A phenylalanine in a loop of the target, just past the end of a helix, gives this site its most distinctive side chain. The target is the RNase III domain of ribonuclease 3 from Mesoplasma florum, and the binder is a nanobody. All structures and binding effects described here are computed, and none has been measured.

The target sequence is: MHEFFENFGIKINDSKIFSTALTHNSYANETKTKETYQRLEFLGDAVLQMYVSKFLYLNFTNAPEGKLTKTRSDIVRQETLSEIAKMIDLGKIIRLGQGEIKSKGYEKPSILSDVYEAVTAAIYLDQT

The starting nanobody is: EVQLVESGGGLVQAGGSLRLSCVASGIDVDDYLLAWYRQPPGNERDWVATIFYEDTGYADSVKGRFTVSRDNAKNTLYLQMNSLEPEDTATYYCWDIQNNIWGQGTLVTVSS

Predicted starting complex, target first:
Amino acid sequence: MHEFFENFGIKINDSKIFSTALTHNSYANETKTKETYQRLEFLGDAVLQMYVSKFLYLNFTNAPEGKLTKTRSDIVRQETLSEIAKMIDLGKIIRLGQGEIKSKGYEKPSILSDVYEAVTAAIYLDQT
Amino acid sequence: EVQLVESGGGLVQAGGSLRLSCVASGIDVDDYLLAWYRQPPGNERDWVATIFYEDTGYADSVKGRFTVSRDNAKNTLYLQMNSLEPEDTATYYCWDIQNNIWGQGTLVTVSS
Repeated sequence: MHEFFENFGIKINDSKIFSTALTHNSYANETKTKETYQRLEFLGDAVLQMYVSKFLYLNFTNAPEGKLTKTRSDIVRQETLSEIAKMIDLGKIIRLGQGEIKSKGYEKPSILSDVYEAVTAAIYLDQT
Repeated sequence: EVQLVESGGGLVQAGGSLRLSCVASGIDVDDYLLAWYRQPPGNERDWVATIFYEDTGYADSVKGRFTVSRDNAKNTLYLQMNSLEPEDTATYYCWDIQNNIWGQGTLVTVSS
């Protein structure tokens, strides 16, 4: 976990919140832990919308607002977020239950997208 | 249907130059956020350059050496690569992030 984020230049201050962001329900059910990524995913959707908006605003000053809005919606969706998550090999650090591992949950677009949003929230909370 | 086709890869000596092309169909290259990525052998895809309208961005490892551009009349995205290093060896892809469409890639090999 720490090594993964350090490779992207992220220094973890609160390792518990990142561990929660990486915990799928299947793992929590098997280990009887209560904390899973779902509440962080809820926050992460909003945080990701804000970060993507900021990124587009600052980096593409010649694009009209309507194009920025469209581009944001295309980026912040399951298909795109799961592709980005695969590019950074996020699936290798997700905590999954044995049944979910058997069904290759670490490659499922829905799980990858959800964890990406949850990690976004963890970064936000840990860095503010 | 959106399609992206890369070409222009090949073998080049260190210090040399190469220009990659990405021909698009189904979109206008002047109206979409497009990027170049590269996948070194045995590694994951890394961002190289982005172009959207008049704005461009580059990875630190390629700044000053690579230039992204486009020709709207040919509906083509270009990557001009100068001062090539062996570390630039990779399969280069263009990506339409908005439609989540990748090209098939073009191999660049930089020999010392």

Numbering runs sequentially along each chain and follows no antibody scheme. Each candidate is compared with the parent sequence, meaning the best design up to that point.

What does I97->Y do in the binder's CDR3, where the isoleucine rests against target residues I75 and T80? The mutation is predicted to be damaging, and the parent stays. The model cannot place this candidate with confidence, so its contacts are unknown. A long, flat tyrosine may fit poorly where a compact, branched side chain sat.

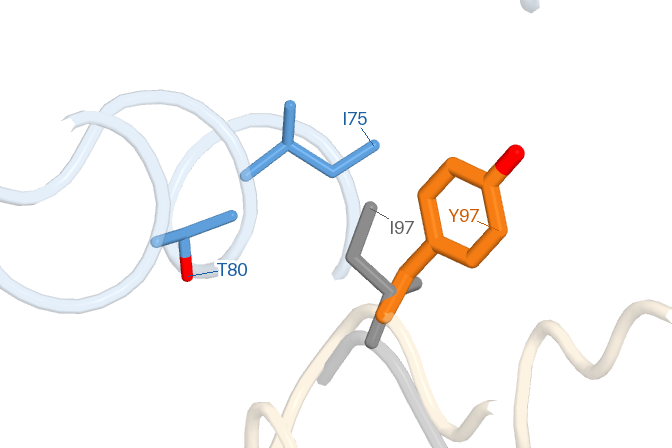
I97->Y beside target I75 and T80, with the old side chain gray, the new one orange and target residues blue. Only one of the repeated predictions is pictured each time, with dashes for its possible hydrogen bonds; the discussion ignores those that don't recur across predictions.

How does the binder fare with F52->L in CDR2, replacing a ring that lies against target F60 and A63? The modelled interface deteriorates sharply, and no reliable pose emerges. Leucine is also hydrophobic, so the likely loss is the ring's broad surface against F60.

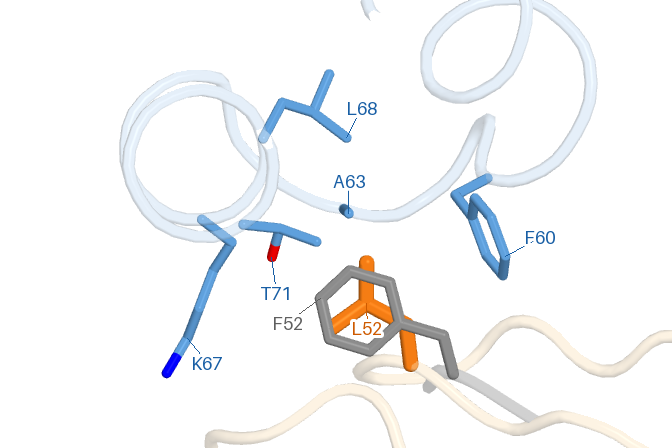
F52->L with target F60, A63, K67, L68 and T71.

What follows from combining F52->A with D55->L? Besides F52's contacts with F60 and A63, this involves a CDR2 aspartate that touches target F60 and N62 and hydrogen-bonds to N62 and the backbone of T61 and N62. The candidate is far less likely to bind, by the model. Its position is uncertain. Alanine removes the ring and leucine's side chain cannot hydrogen-bond, so either could be responsible.

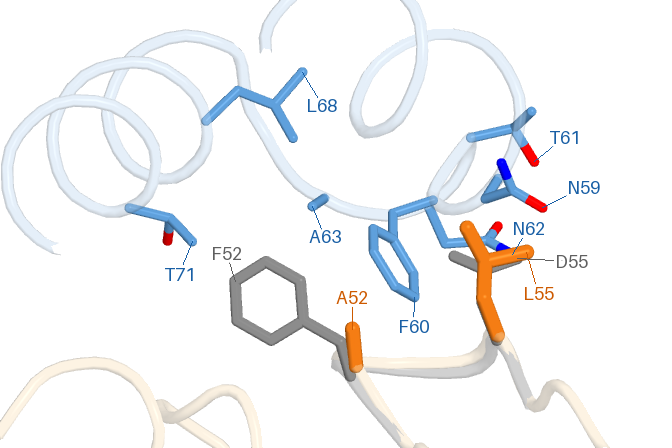
F52->A and D55->L laid onto the parent's pose, near target F60, T61, N62 and A63.

And if D55->G is paired with N100->H, changing both that hydrogen-bonding aspartate and a CDR3 asparagine that touches target E79? The modelled interaction gets weaker, and the parent is retained. Again there is no dependable pose. Glycine has no side chain to bond with the target loop, a plausible cost, but histidine's share cannot be separated from it.

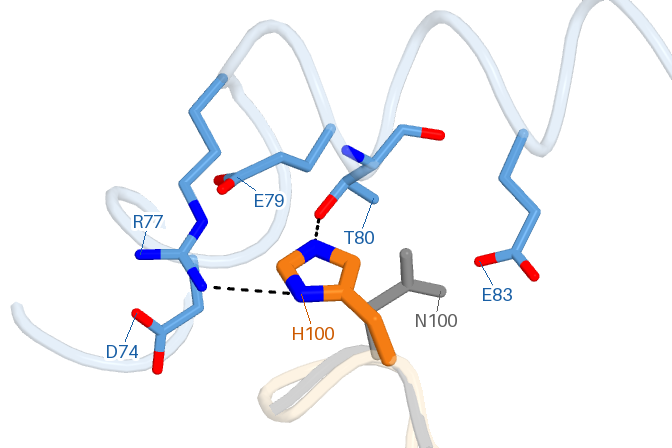
N100->H with target D74, R77, E79, T80 and E83.

How does N100->S alone affect the binder at this contact with target E79? It is predicted to be advantageous, and the candidate becomes the parent sequence. Serine still touches E79 and adds hydrogen bonds to target T80, including its backbone. The hydroxyl seems well placed to meet polar groups that asparagine did not engage.

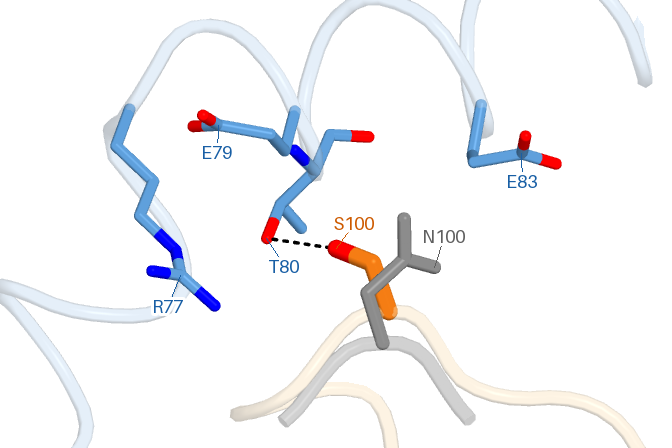
N100->S with target R77, E79, T80 and E83.

What about G57->L, at a CDR2 glycine that has no consistent contact with the target? The modelled interface improves, and L57 is carried forward with S100. The leucine settles against target F55, N59 and F60. It probably helps by covering aromatic surface that glycine could not reach.

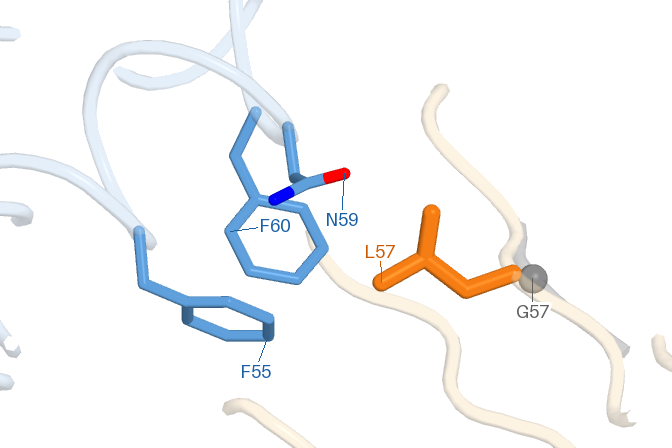
G57->L with target F55, N59 and F60.

What happens with D55->I alone, at the aspartate that bonds to the target's T61 and N62? This mutation is predicted to be severely damaging, and the parent stands. The model finds no convincing placement. Every candidate lacking D55 has lost ground, and this one isolates the position. Backbone NH groups are good partners for a carboxylate, so a side chain unable to accept hydrogen bonds probably leaves the loop unsatisfied.

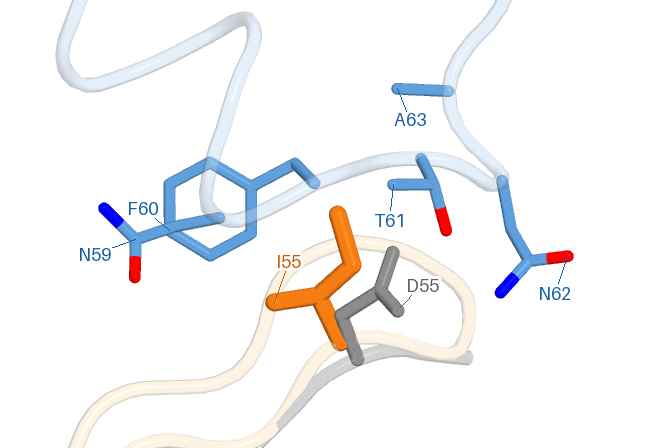
D55->I laid onto the parent's pose, near target N59, F60, T61, N62 and A63.

Next door in CDR2, what is the effect of E54->G, where the glutamate touches target N62? It is predicted to be tolerated, with about the same result as the parent, which is kept. Glycine makes no lasting contact, and the binder's D55 loses its side-chain interactions with N62 while retaining its bonds to the target backbone. Those backbone bonds may therefore be the more important part of D55's role.

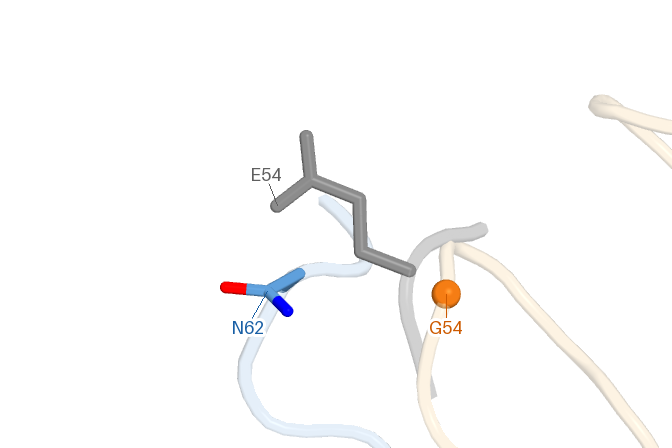
E54->G beside target N62.

How do N99->H and S100->R work together in CDR3, where N99 only grazes target R77 and S100 touches E79 and hydrogen-bonds to T80? The candidate is more likely to bind, by the model, and both mutations enter the parent sequence. H99 has no regular target contact. R100 keeps a hydrogen bond to T80 and lies along E79, T80 and E83, though it comes near the like charge of R77, and the binder's Q98 loses a backbone hydrogen bond to R77. A long, positive side chain plausibly suits this glutamate-rich patch, but neither mutation is tested alone.

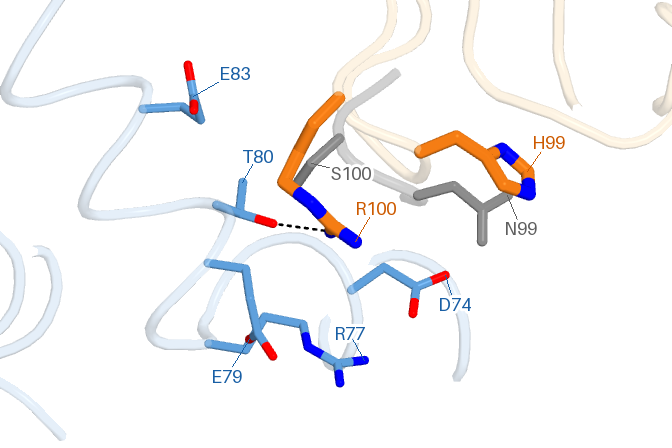
N99->H and S100->R with target D74, R77, E79, T80 and E83.

What does the model make of I97->L, which exchanges the isoleucine on target I75 and T80 for its isomer? The modelled interaction gets weaker, so I97 remains. Leucine touches I75 but no longer T80. Although the binder's F52 gains contact with K67, its W95 leaves M87 and its Q98 loses both its packing against T71 and its hydrogen bond to D74. Together with the tyrosine result, this suggests that isoleucine's particular shape helps seat CDR3.

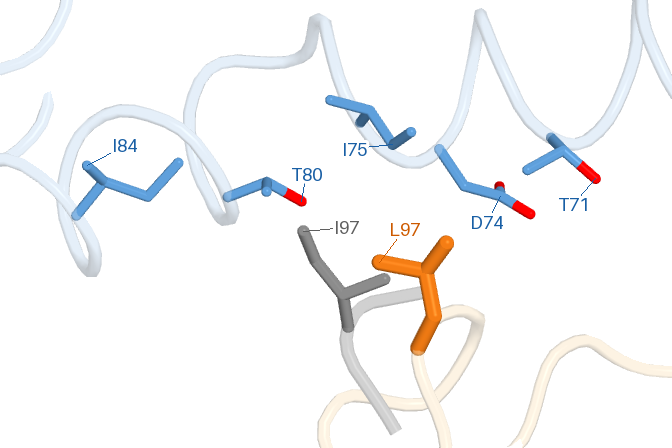
I97->L with target T71, D74, I75, T80 and I84.

What if F52->L and I97->Y are made together, altering the contacts with target F60 and A63 and with I75 and T80? The modelled interface deteriorates greatly, and neither is adopted. L52 holds F60 but loses A63, while Y97 finds no stable partner. The binder's W95 and W102 both part from M87, and E54 from N62. A new bond from D55 to the A63 backbone and a salt bridge from R100 to E83 evidently do not compensate. Each mutation was unfavorable alone in an earlier parent, so both probably contribute.

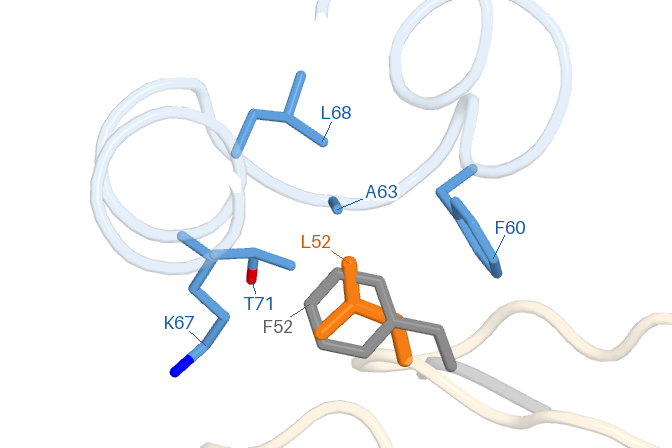
F52->L with target F60, A63, K67, L68 and T71.

How does Y32->D play out in CDR1, where the tyrosine makes no sustained contact with the target? It is predicted to be damaging, and Y32 is kept. The aspartate does not engage the target either. Elsewhere the binder gains contacts from D31 to K67, F52 to T71 and W102 to E83, but W95 loses M87 and Q98 loosens its hold on T71 and D74. Direct contacts do not explain the result; the tyrosine may support the binder's own loops.

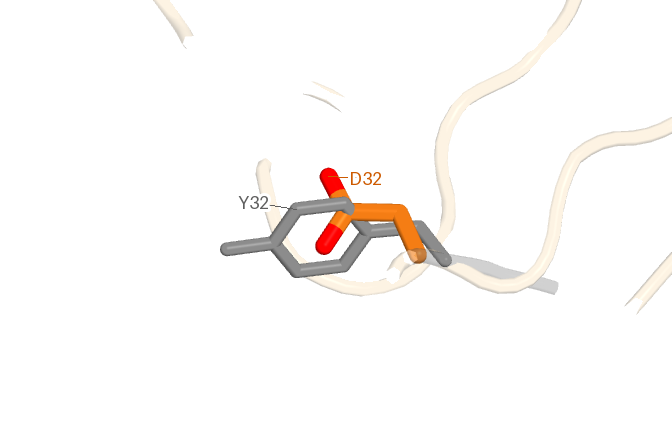
Y32->D, with no target residue close enough to be drawn.

What comes of W95->D, at the CDR3 tryptophan lying against target M87? By the model, this candidate is less likely to bind, and it is set aside. D95 has no persistent contact. The binder's W102 also loses M87, I97 loses I75 and R100 loses its bond to T80, despite gains that include an R100 salt bridge with E83. A small, charged side chain is probably a poor substitute for a large ring beside methionine.

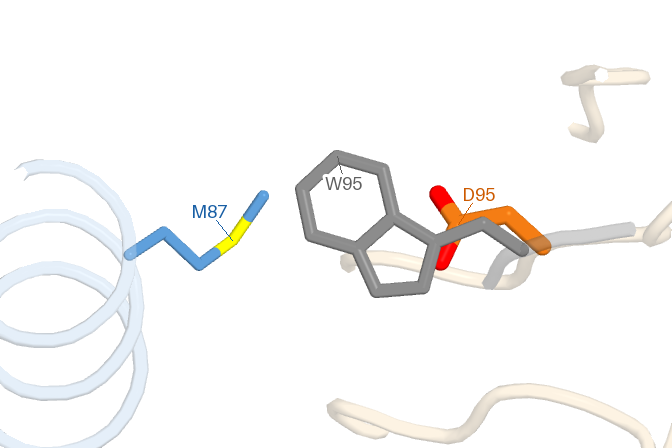
W95->D beside target M87.

What is the result of L33->H, at a CDR1 leucine that sits against target F60 and T71? The modelled interaction gets much weaker, leaving the parent in place. Histidine touches the same residues, so its partners alone do not explain the drop. Burying a polar ring beside F60 may be costly. The binder's Q98 also stops packing against T71, R100 loses its bond to T80, and framework E44 approaches the like-charged target D89, while F52 gains K67.

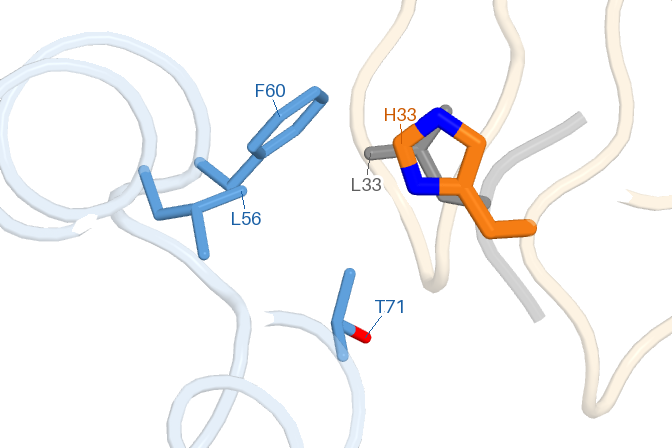
L33->H with target L56, F60 and T71.

How does the pair Y32->D and F52->L behave, changing a tyrosine with no regular target contact and the ring on target F60 and A63? The combination is predicted to be damaging, and the parent is unchanged. D32 stays off the target, and L52 touches F60 and T71 but not A63. The binder's E54 loses N62, and R100 its bond to T80. The decline is milder than for F52->L alone, but the parents differ, so this does not show that D32 offsets it.

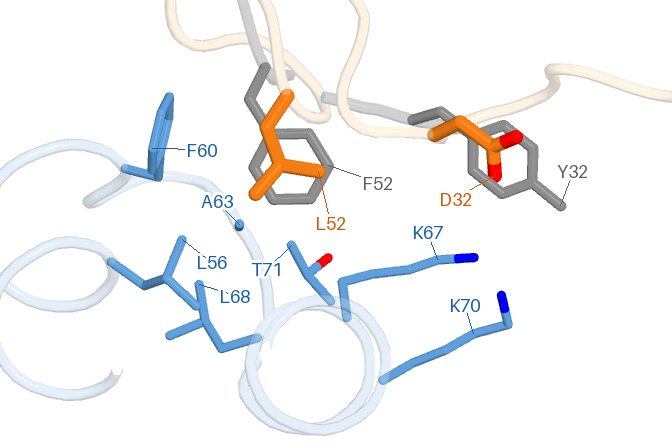
Y32->D and F52->L with target residues including F60, A63, K67 and T71.

What do D31->R and Q98->G do, given that D31 in CDR1 forms a salt bridge with target K67, and Q98 in CDR3 packs against and hydrogen-bonds to T71 and D74? The modelled interface deteriorates, and both mutations are dropped. R31 only brushes K67 and G98 scarcely reaches D74, though F52 gains contact with K67. Arginine puts a positive charge near a lysine and glycine removes hydrogen-bonding groups, so either or both could account for the loss.

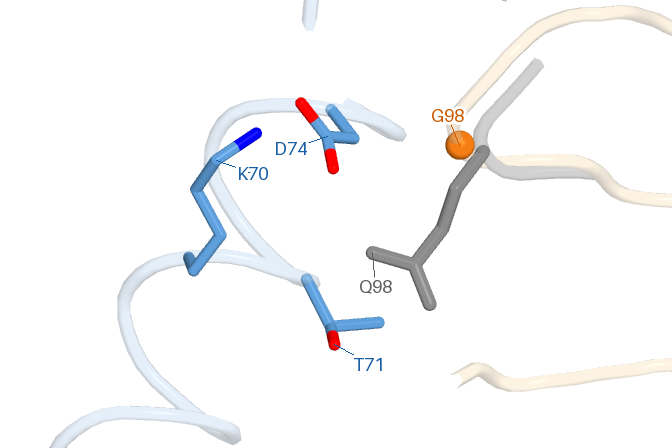
Q98->G with target K70, T71 and D74.

The best design overall carries G57->L, N99->H and N100->R, the last reached by way of serine. It is predicted to be far more likely to bind than the start, with moderate confidence in its modelled interface.

Its sequence is: EVQLVESGGGLVQAGGSLRLSCVASGIDVDDYLLAWYRQPPGNERDWVATIFYEDTLYADSVKGRFTVSRDNAKNTLYLQMNSLEPEDTATYYCWDIQHRIWGQGTLVTVSS

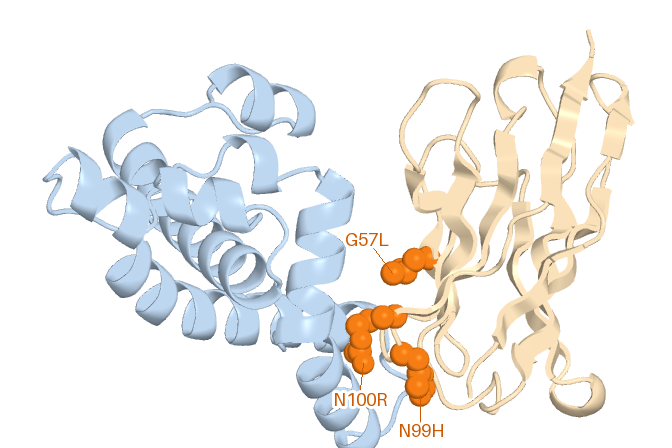
The final complex, with the target pale blue, the binder pale orange and side chains that differ from the start as orange spheres.

The predictions favor a binder that surrounds target F60 with hydrophobic side chains: leucine at 33, phenylalanine at 52, and leucine at 57, which also reaches F55. Beside this cluster, they favor aspartate at 55 to bond with the backbone of T61 and N62, whereas E54 appears dispensable.

Along the target's helices, they favor isoleucine at 97 against I75 and T80, and tryptophan at 95 against M87, which framework W102 also touches. Position 100 does well with a side chain that hydrogen-bonds to T80, either serine or, in company with H99, arginine. D31 opposite K67 and Q98 at T71 and D74 look worth keeping, though they are only changed together.

The changes to avoid, by the model, are a smaller side chain at 52, histidine at 33, a nonpolar residue at 55, leucine or tyrosine at 97, and aspartate at 95 or at 32, even though 32 does not steadily touch the target.